# A nanobody against the HIT-like protein slr1234

Let's begin with the surface our binder covers: several loops and a short stretch of helix, where hydrophobic side chains sit among polar and charged ones. It belongs to slr1234, an uncharacterized HIT-like protein from Synechocystis sp.

Here is the target: MAEDTIFSKIIRREIPAAIVYEDDLCLAFKDVNPQAPVHVLLIPKKPLPQLSAATPEDHALLGHLLLKAKEVAADLGIGDQFRLVINNGAEVGQTVFHLHLHILGGRPFSWPPG

And here is the starting nanobody: ELQLVESGGGLVQAGGSLTVSCAASGFIDIINYIGWSRQAPGKERELVAMIIYGIFKFYADTVEGRFTISRDNAKNTLYLQMNSLKPEDTAMYYCVADVARKRGGIPRNEEYWGQGTQVTVSG

Co-folded model of the target and the binder:
Amino acid sequence: MAEDTIFSKIIRREIPAAIVYEDDLCLAFKDVNPQAPVHVLLIPKKPLPQLSAATPEDHALLGHLLLKAKEVAADLGIGDQFRLVINNGAEVGQTVFHLHLHILGGRPFSWPPG
Amino acid sequence: ELQLVESGGGLVQAGGSLTVSCAASGFIDIINYIGWSRQAPGKERELVAMIIYGIFKFYADTVEGRFTISRDNAKNTLYLQMNSLKPEDTAMYYCVADVARKRGGIPRNEEYWGQGTQVTVSG
């Protein structure tokens, strides 16, 4: 499993990030290349590489992440209108194999999503 | 498969300048970051400078304003221009890159390191 990624370095504060939320289980910070007026990454501190690698033991962590994504969206002023994206796998755009939820908002989004 | 080869190290007097280079070769799909780490005698490795996602540059506080990282995509070469060198900059300078790779069916990020190039700054 990939245990050291750029997100690992951000958690350890070896690389700076614009952190907007942190607790014992997760960290949220602004994406350096935003795709929307609000674009934040929410990551577990546990180095879970992908959603598809999660096990039933991750149930509480995953639930925590979804609830915190809602709270972070609200704190950033997009609580009523936001999109969450998880890219699972390189062919759909995952390049850092540390689970991260994109929290996107601040403009209208189109359908379909890709 | 990714190979990183550093060059350009040497002896330089304090206040001088030096450029080190890192030639990247091999088959790589995506580089999430590429940069420079250094290790002085008796010290731990220190991240010096990094290019993240090919466009965002980061510098350690100890070198900011004096060092400039750049990349020539056509030559697949990473550079570190070091100005106003101090004896404290004396170290082995390593090129380091993070590559997204599928290994044994499991995708992972793997960090590749070169063998290093020595920079010695005499006072």
């Amino acid at each position: 499993m990939a245990e050291d990624t750029i997100f690992s370095k951000i958690i350890r504060r070896e690389i700076p990030a614009a952190i907007v939320y942190e607790d014992d289980l997760c960290l949220a910070f602004k994406d350096v290349n935003p795709q929307a007026p609000v674009h934040v990454l929410l990551i577990p501190k546990k180095p879970l590489p992908q959603l598809s690698a999660a096990t039933p033991e991750d149930h509480a962590l995953l639930g925590h992440l979804l609830l915190k994504a809602k709270e972070v969206a609200a704190d950033l002023g997009i609580g009523d209108q936001f999109r969450l994206v998880i890219n699972n796998g390189a062919e759909v755009g995952q390049t850092v194999f540390h689970l991260h939820l994109h929290i996107l908002g601040g403009r209208p989004f189109s359908w379909p999503p890709g | 498969e990714l190979q990183l080869v550093e060059s350009g190290g040497g002896l330089v007097q304090a206040g001088g300048s030096l450029t080190v280079s890192c030639a990247a070769s091999g088959f790589i799909d995506i580089i999430n970051y590429i940069g420079w780490s250094r290790q002085a005698p008796g010290k731990e490795r220190e991240l010096v400078a990094m290019i993240i996602y090919g466009i965002f540059k980061f510098y350690a506080d100890t070198v900011e304003g004096r060092f400039t990282i750049s990349r020539d995509n056509a030559k697949n070469t990473l550079y570190l221009q070091m100005n106003s060198l101090k004896p404290e900059d004396t170290a082995m300078y390593y090129c380091v890159a993070d590559v997204a790779r599928k290994r044994g069916g499991i995708p992972r990020n793997e960090e590749y390191w070169g063998q290093g190039t020595q920079v010695t700054v005499s006072g």

Every structure and binding outcome here comes from computational prediction, with nothing measured. Residues are numbered sequentially along each chain, without an antibody numbering scheme. At each step, a script mutates the best nanobody so far, which we'll call the working design, and we compare the two. Mutations always belong to the binder, whose three binding loops are CDR1, CDR2 and CDR3.

## CDR3 and its neighbors across the site

Step 1 is D98E+K102V, both in CDR3. D98 only grazes target D4, and K102 has no lasting partner. The pair is predicted to be neutral for binding, so we leave it behind. The longer E98 reaches target T5, and V102 brushes target A90. Binder L47 and N109 also pick up target K9 and V96, respectively. Added contacts, then, need not improve a prediction.

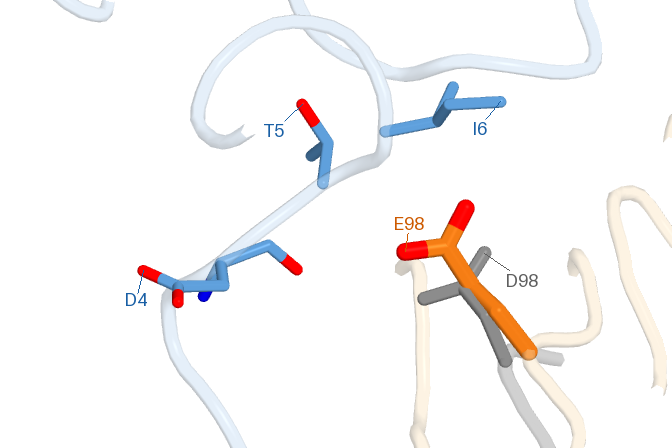
D98E near target D4, T5 and I6, with the old side chain gray, the new one orange and target residues blue. Throughout, dashed lines are the polar contacts of just the one model drawn; the text goes by what most predictions agree on, which may be fewer bonds.

Step 2 is N32Q+A100F. In CDR1, N32 rests against target T95 and hydrogen-bonds to it, backbone included. In CDR3, A100 lies against target T95 and F97. This pair deserves a look because it severely impairs modelled binding, and we drop it. The nanobody can no longer be placed reliably. Both side chains grow beside the same target loop, so crowding is plausible, though either could be responsible.

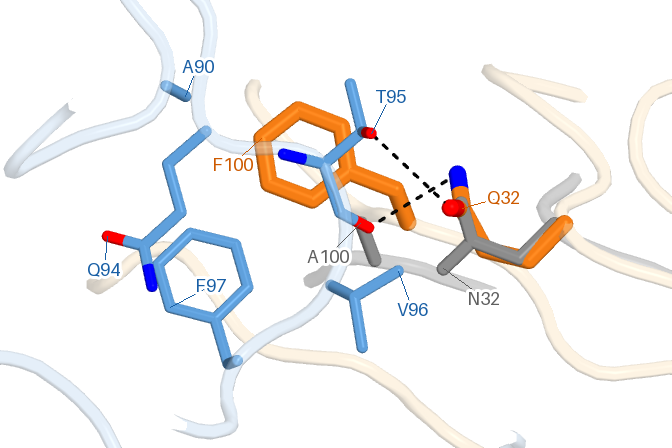
N32Q+A100F with target A90, Q94, T95, V96 and F97.

Step 3 is F58M+A100H. F58, in CDR2, leans on target P16, while A100 again starts against target T95 and F97. This variant's predicted binding is far weaker than the working design's, and no convincing arrangement emerges. A second large replacement for A100 makes us suspect that space is tight there, but losing the F58 ring could also matter.

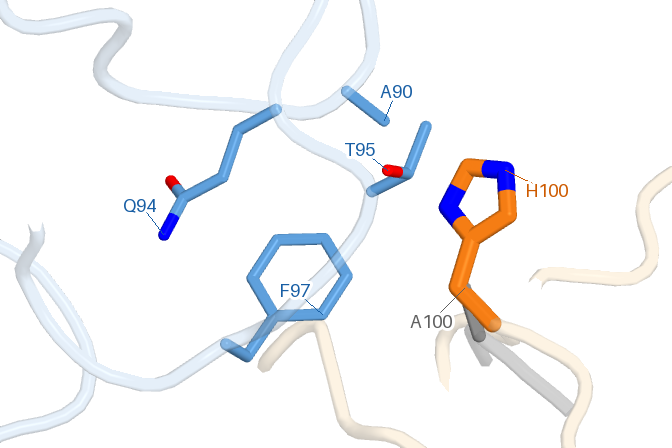
A100H with target A90, Q94, T95 and F97.

Step 4 is F56M+P107G. In CDR2, F56 covers target V32 and N33, and in CDR3, P107 sits against target Q50 and F97. The combination is slightly favorable for predicted binding and becomes the working design. M56 keeps target V32, which binder I55 now touches too. The G107 backbone hydrogen-bonds to target Q50, and binder R108 forms a salt bridge with target E3. Trading rigid proline for glycine may let CDR3 settle differently, although we can't divide the credit.

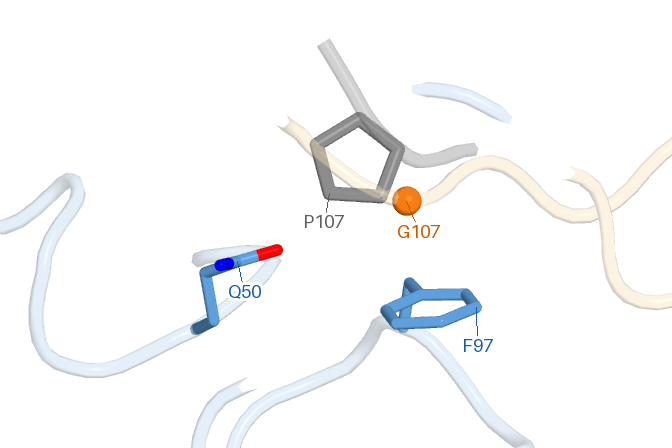
P107G beside target Q50 and F97.

## Polar contacts at the T95 loop and the helix

Step 5 is N32S+E111W. N32 has its hydrogen bonds to target T95, while E111, in CDR3, makes a salt bridge with target K9 and lies near the like-charged target D4. The pair is instructive because it sharply weakens computed binding, so we discard it. There is no trustworthy complex to inspect. Serine may be too short to stand in for asparagine, and tryptophan cannot make a salt bridge.

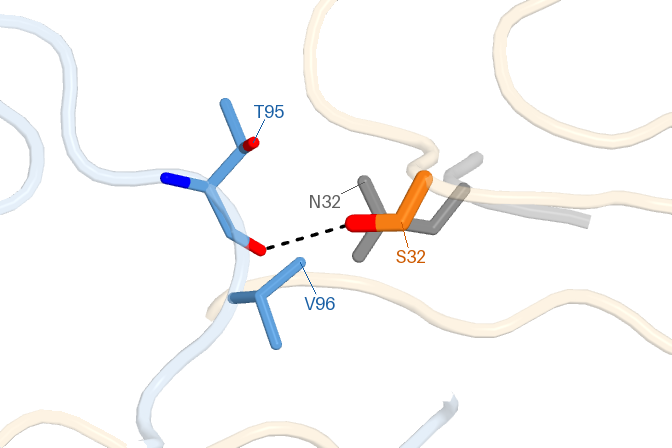
N32S beside target T95 and V96.

Step 6 is I30T+N109F. I30, in CDR1, touches target T95. N109, in CDR3, rests on target T5 and hydrogen-bonds to the backbone of target T95 and F97. Here expected binding falls far below the working design's, and the nanobody's placement becomes uncertain. A phenylalanine side chain cannot replace an amide's hydrogen bonds, which is a likely cause, though I30T also removes hydrophobic surface.

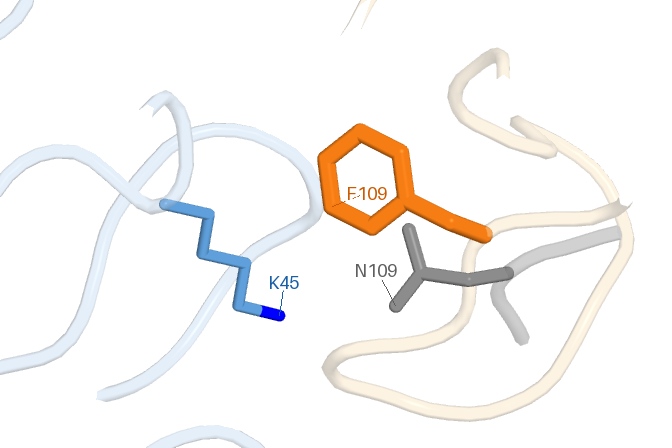
N109F with target K45, the old binder laid onto the new pose.

## The edge around target Q50 and A90

Step 7 is G107W alone, at the glycine whose backbone bonds to target Q50. The mutation is neutral for modelled binding, and glycine stays. The tryptophan lies across target A90 and F97, and binder E110 and Y112 reach target M1, but binder A100 loses target T95. The gains and losses may simply cancel.

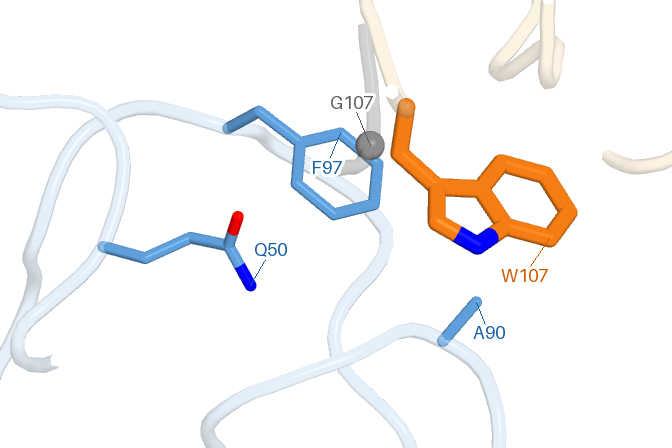
G107W with target Q50, A90 and F97.

Step 8 is K102F+I106V, both in CDR3. K102 just reaches target E91, and I106 rests on target Q50. What's notable is that predicted binding hardly moves, so we keep neither. F102 finds target A90 and binder M56 gains target P16, while V106 has no stable partner. The hydrogen bond to target Q50 and the salt bridge to target E3 disappear, suggesting that both are replaceable.

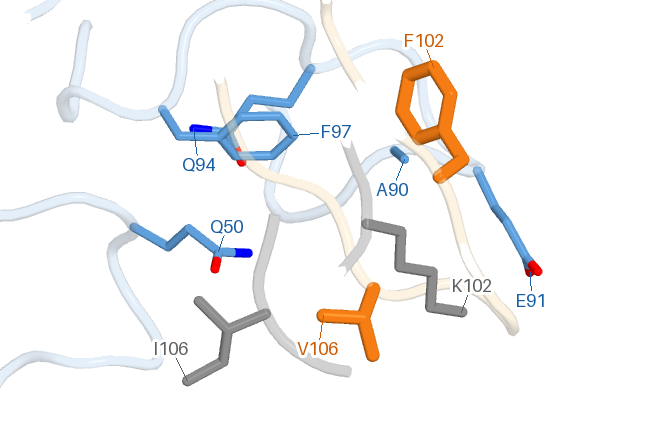
K102F+I106V with target Q50, A90, E91, Q94 and F97.

## From target P16 to the T95 loop

Step 9 is F58W+D98Y. F58 now lies against target I15 and P16, and D98 skims target D4. This variant is predicted to bind far more weakly than the working design, with no dependable binding geometry. Both replacements add bulk, so one or both may not fit, but we have no contacts to check that against.

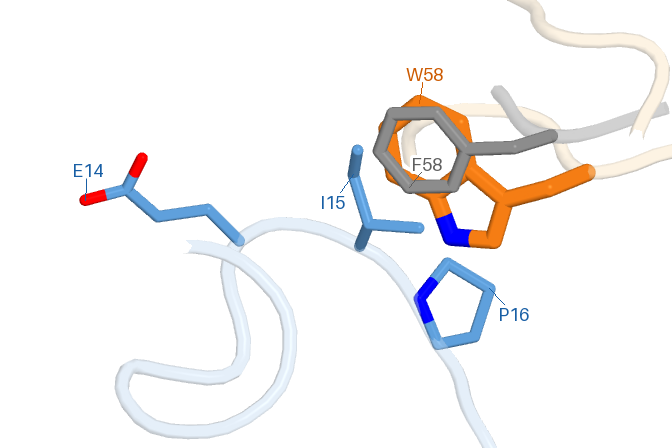
F58W with target E14, I15 and P16.

Step 10 is N32I alone, replacing the CDR1 asparagine that hydrogen-bonds to target T95. It is favorable for predicted binding, and we carry it forward. I32 touches target I6, T95 and V96, spanning helix and loop, and binder Y53 now supplies a hydrogen bond to target T95. Binder I55, G107 and R108 lose their respective links to target V32, Q50 and E3. We can infer that this spot suits a branched hydrophobic side chain, especially with a neighbor taking over the polar role.

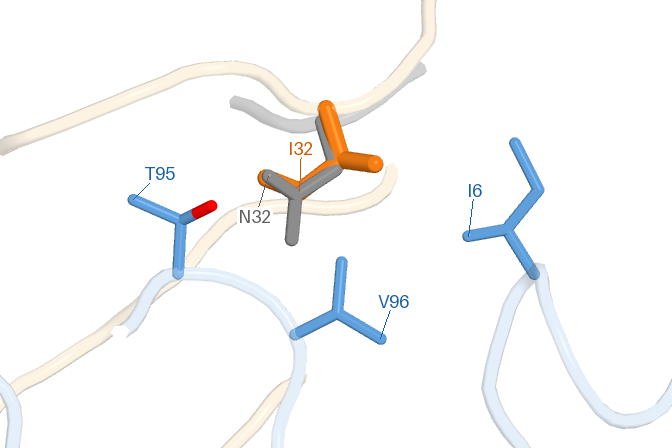
N32I among target I6, T95 and V96.

Step 11 is I30Y+G107Y. I30 sits on target T95, and G107 now only grazes target A90 and F97. The pair merits attention because it impairs computed binding, and we pass on it. Y30 keeps target T95, Y107 settles on target A90 and F97, and binder R108 reaches target A2. As with G107W, binder A100 loses target T95, so a ring at 107 may displace CDR3. That earlier mutation was neutral, however, so I30Y may contribute to the cost.

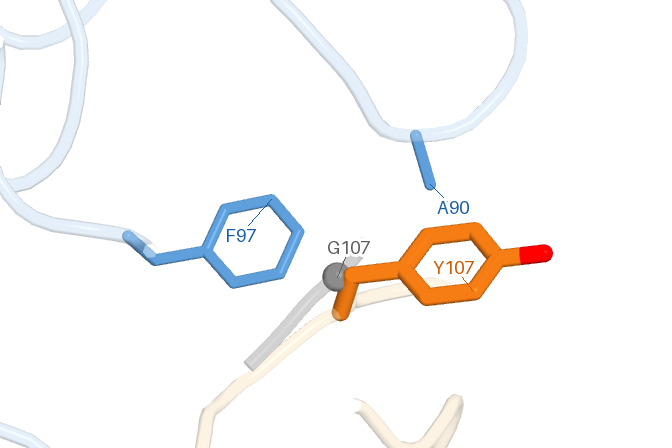
G107Y beside target A90 and F97.

Step 12 is D29G+R108W. D29, in CDR1, has no consistent contact with the target, and R108, in CDR3, brushes target F97. This variant's modelled binding is stronger than the working design's, so we adopt both mutations. Yet G29 still has no partner, and W108 still only brushes target F97. The contacts don't explain the gain, and we can't assign it to either mutation.

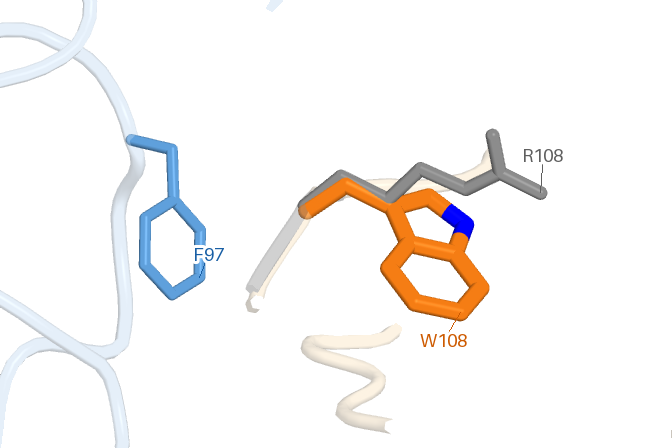
R108W beside target F97.

Step 13 is A100Q+E111W. A100 touches target T95, and E111 pairs with the charge of target K9. The combination is strongly unfavorable for predicted binding and is set aside. Q100 still meets target T95, while W111 lies against target K9 without a salt bridge. Binder I55 gains target V32, but binder F58 loses target I15 and binder N109 loses target T5. Every variant that enlarges A100 or includes E111W fares badly, which suggests that small size and negative charge matter, though neither is tested alone.

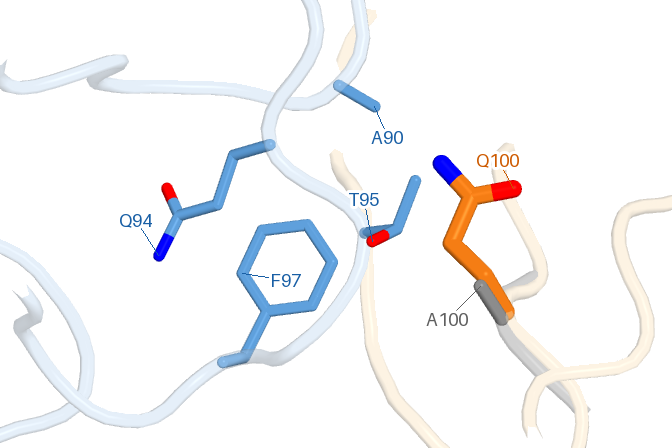
A100Q with target A90, Q94, T95 and F97.

## The flanks at target E91, P16 and V32

Step 14 is G105Y+G107I. These CDR3 glycines make only glancing contact, G105 with target E91 and G107 with target A90 and F97. We pause here because the pair greatly impairs expected binding, and the glycines stay. The nanobody has no well-defined position on the target. Perhaps the loop cannot absorb two bulky residues at once, or isoleucine's branching restricts the backbone at 107.

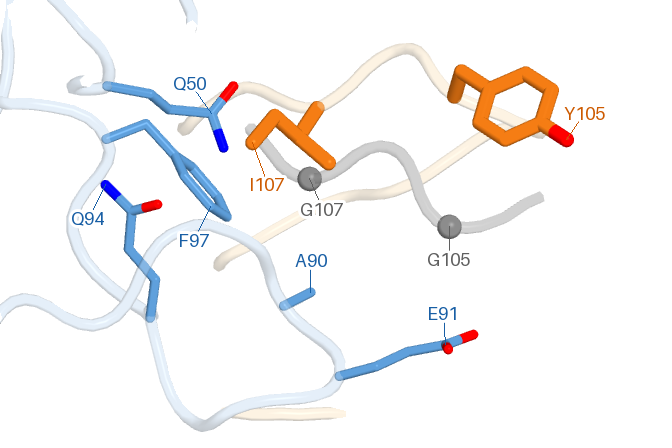
G105Y+G107I with target Q50, A90, E91, Q94 and F97.

Step 15 is F58V+G105Y. F58 covers target I15 and P16, and G105 skims target E91. Predicted binding is on par with the working design, which we retain. V58 keeps only target P16, but binder L47 moves against target I15, possibly compensating. Y105 rests on target E91, and binder E111 comes near the like-charged target E3. Since G105Y is tolerated here, the previous loss more likely reflects G107I or that particular combination.

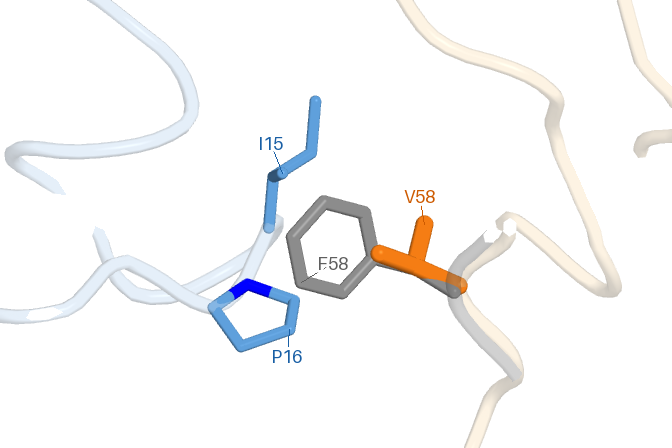
F58V beside target I15 and P16.

Step 16 is Y53L, at the CDR2 tyrosine that hydrogen-bonds to target T95. It is neutral for computed binding and isn't kept. Leucine rests against target V32 instead, while binder M50 loses target I15 and the salt bridge from binder E111 to target K9 opens. Hydrophobic contact may offset these losses. Notice, too, that losing this salt bridge seems insufficient to explain the E111W results.

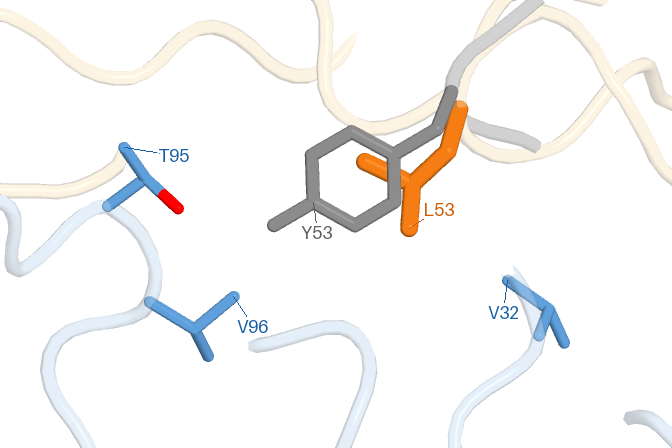
Y53L with target V32, T95 and V96.

## The surface around target I6

Step 17 is Y33W+I55S. Y33, in CDR1, lies on target I6 and K9, and I55, in CDR2, touches target N33. The interest here is that modelled binding stays about level, so the working design stands. W33 keeps both helix contacts, S55 only grazes target N33, and binder E111 approaches the negative charge of target D4. Either aromatic ring appears able to cover the helix.

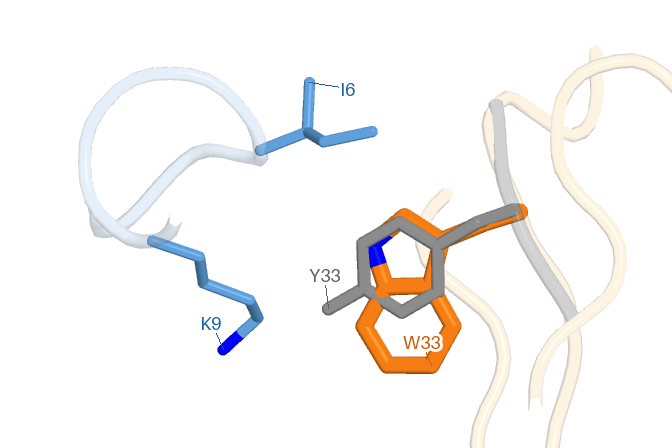
Y33W beside target I6 and K9.

Step 18 is I32L, replacing the isoleucine that touches target I6, T95 and V96 with its isomer. This variant's predicted binding is weaker than the working design's, so isoleucine stays. L32 holds only target T95. Binder I52 loses target I6 and binder Y53 loses its hydrogen bond, although binder N109 gains target F97. With size and hydrophobicity so similar, the position of the branch probably makes the difference.

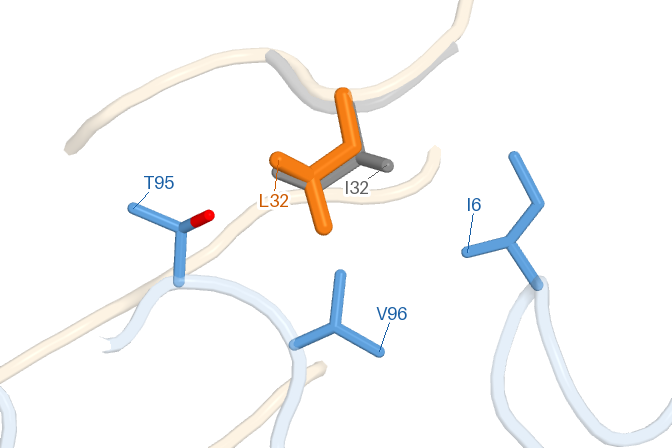
I32L among target I6, T95 and V96.

Step 19 is I52M+F58Y, both in CDR2. I52 rests on target I6, and F58 on target I15 and P16. The pair is unfavorable for predicted binding, and we leave it out. Both new residues keep those partners, but binder Y53 loses its hydrogen bond to target T95. A subtle shift of CDR2 may be involved, though Y53L gives up that bond without a net cost, so the explanation is incomplete.

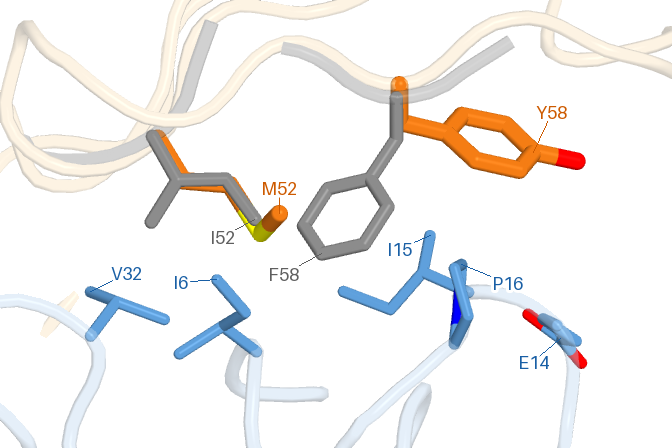
I52M+F58Y with target I6, E14, I15, P16 and V32.

## The interface as a whole

The best design overall carries D29G+N32I+F56M+P107G+R108W. Its predicted binding is far better than the starting nanobody's, and the modelled interface is moderately confident.

Here is its sequence: ELQLVESGGGLVQAGGSLTVSCAASGFIGIIIYIGWSRQAPGKERELVAMIIYGIMKFYADTVEGRFTISRDNAKNTLYLQMNSLKPEDTAMYYCVADVARKRGGIGWNEEYWGQGTQVTVSG

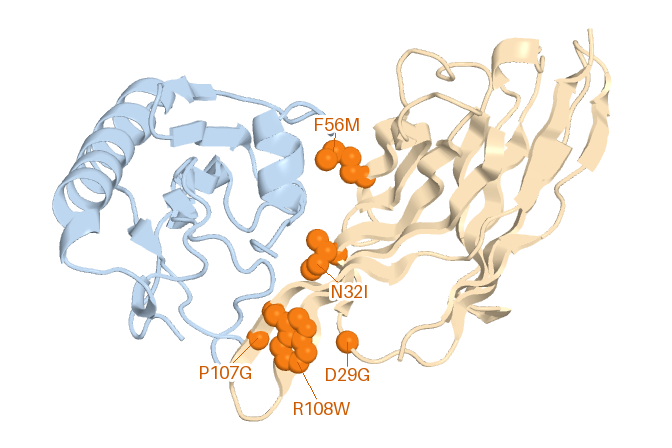
The whole final complex, with the target pale blue, the binder pale orange and side chains that differ from the start as orange spheres.

So what does this target want? The predictions favor a binder that bridges the T95 loop and the helix carrying I6. The clearest evidence is at binder position 32, where single mutations put isoleucine ahead of both asparagine and leucine. Around it, binder I30 and a small A100 rest on target T95, and the amide of binder N109 bonds to that loop's backbone. Support for these three comes only from paired mutations.

On the helix, the predictions favor keeping an aromatic residue at binder position 33 and glutamate at 111, facing target K9. Hydrophobic binder residues M50, I52, M56 and F58 cover target I6, I15, P16 and V32, while binder position 53 accepts tyrosine or leucine. Binder G29 and W108 are favored together, for reasons the contacts don't reveal, and no replacement tried improves on G107.

Finally, the predictions lean against variants with larger residues at binder position 100, glutamine or serine at 32, phenylalanine at 109, tryptophan at 111 or isoleucine at 107, though each is seen only alongside another mutation. What they favor most clearly is a hydrophobic side chain shaped to fit among target I6, T95 and V96.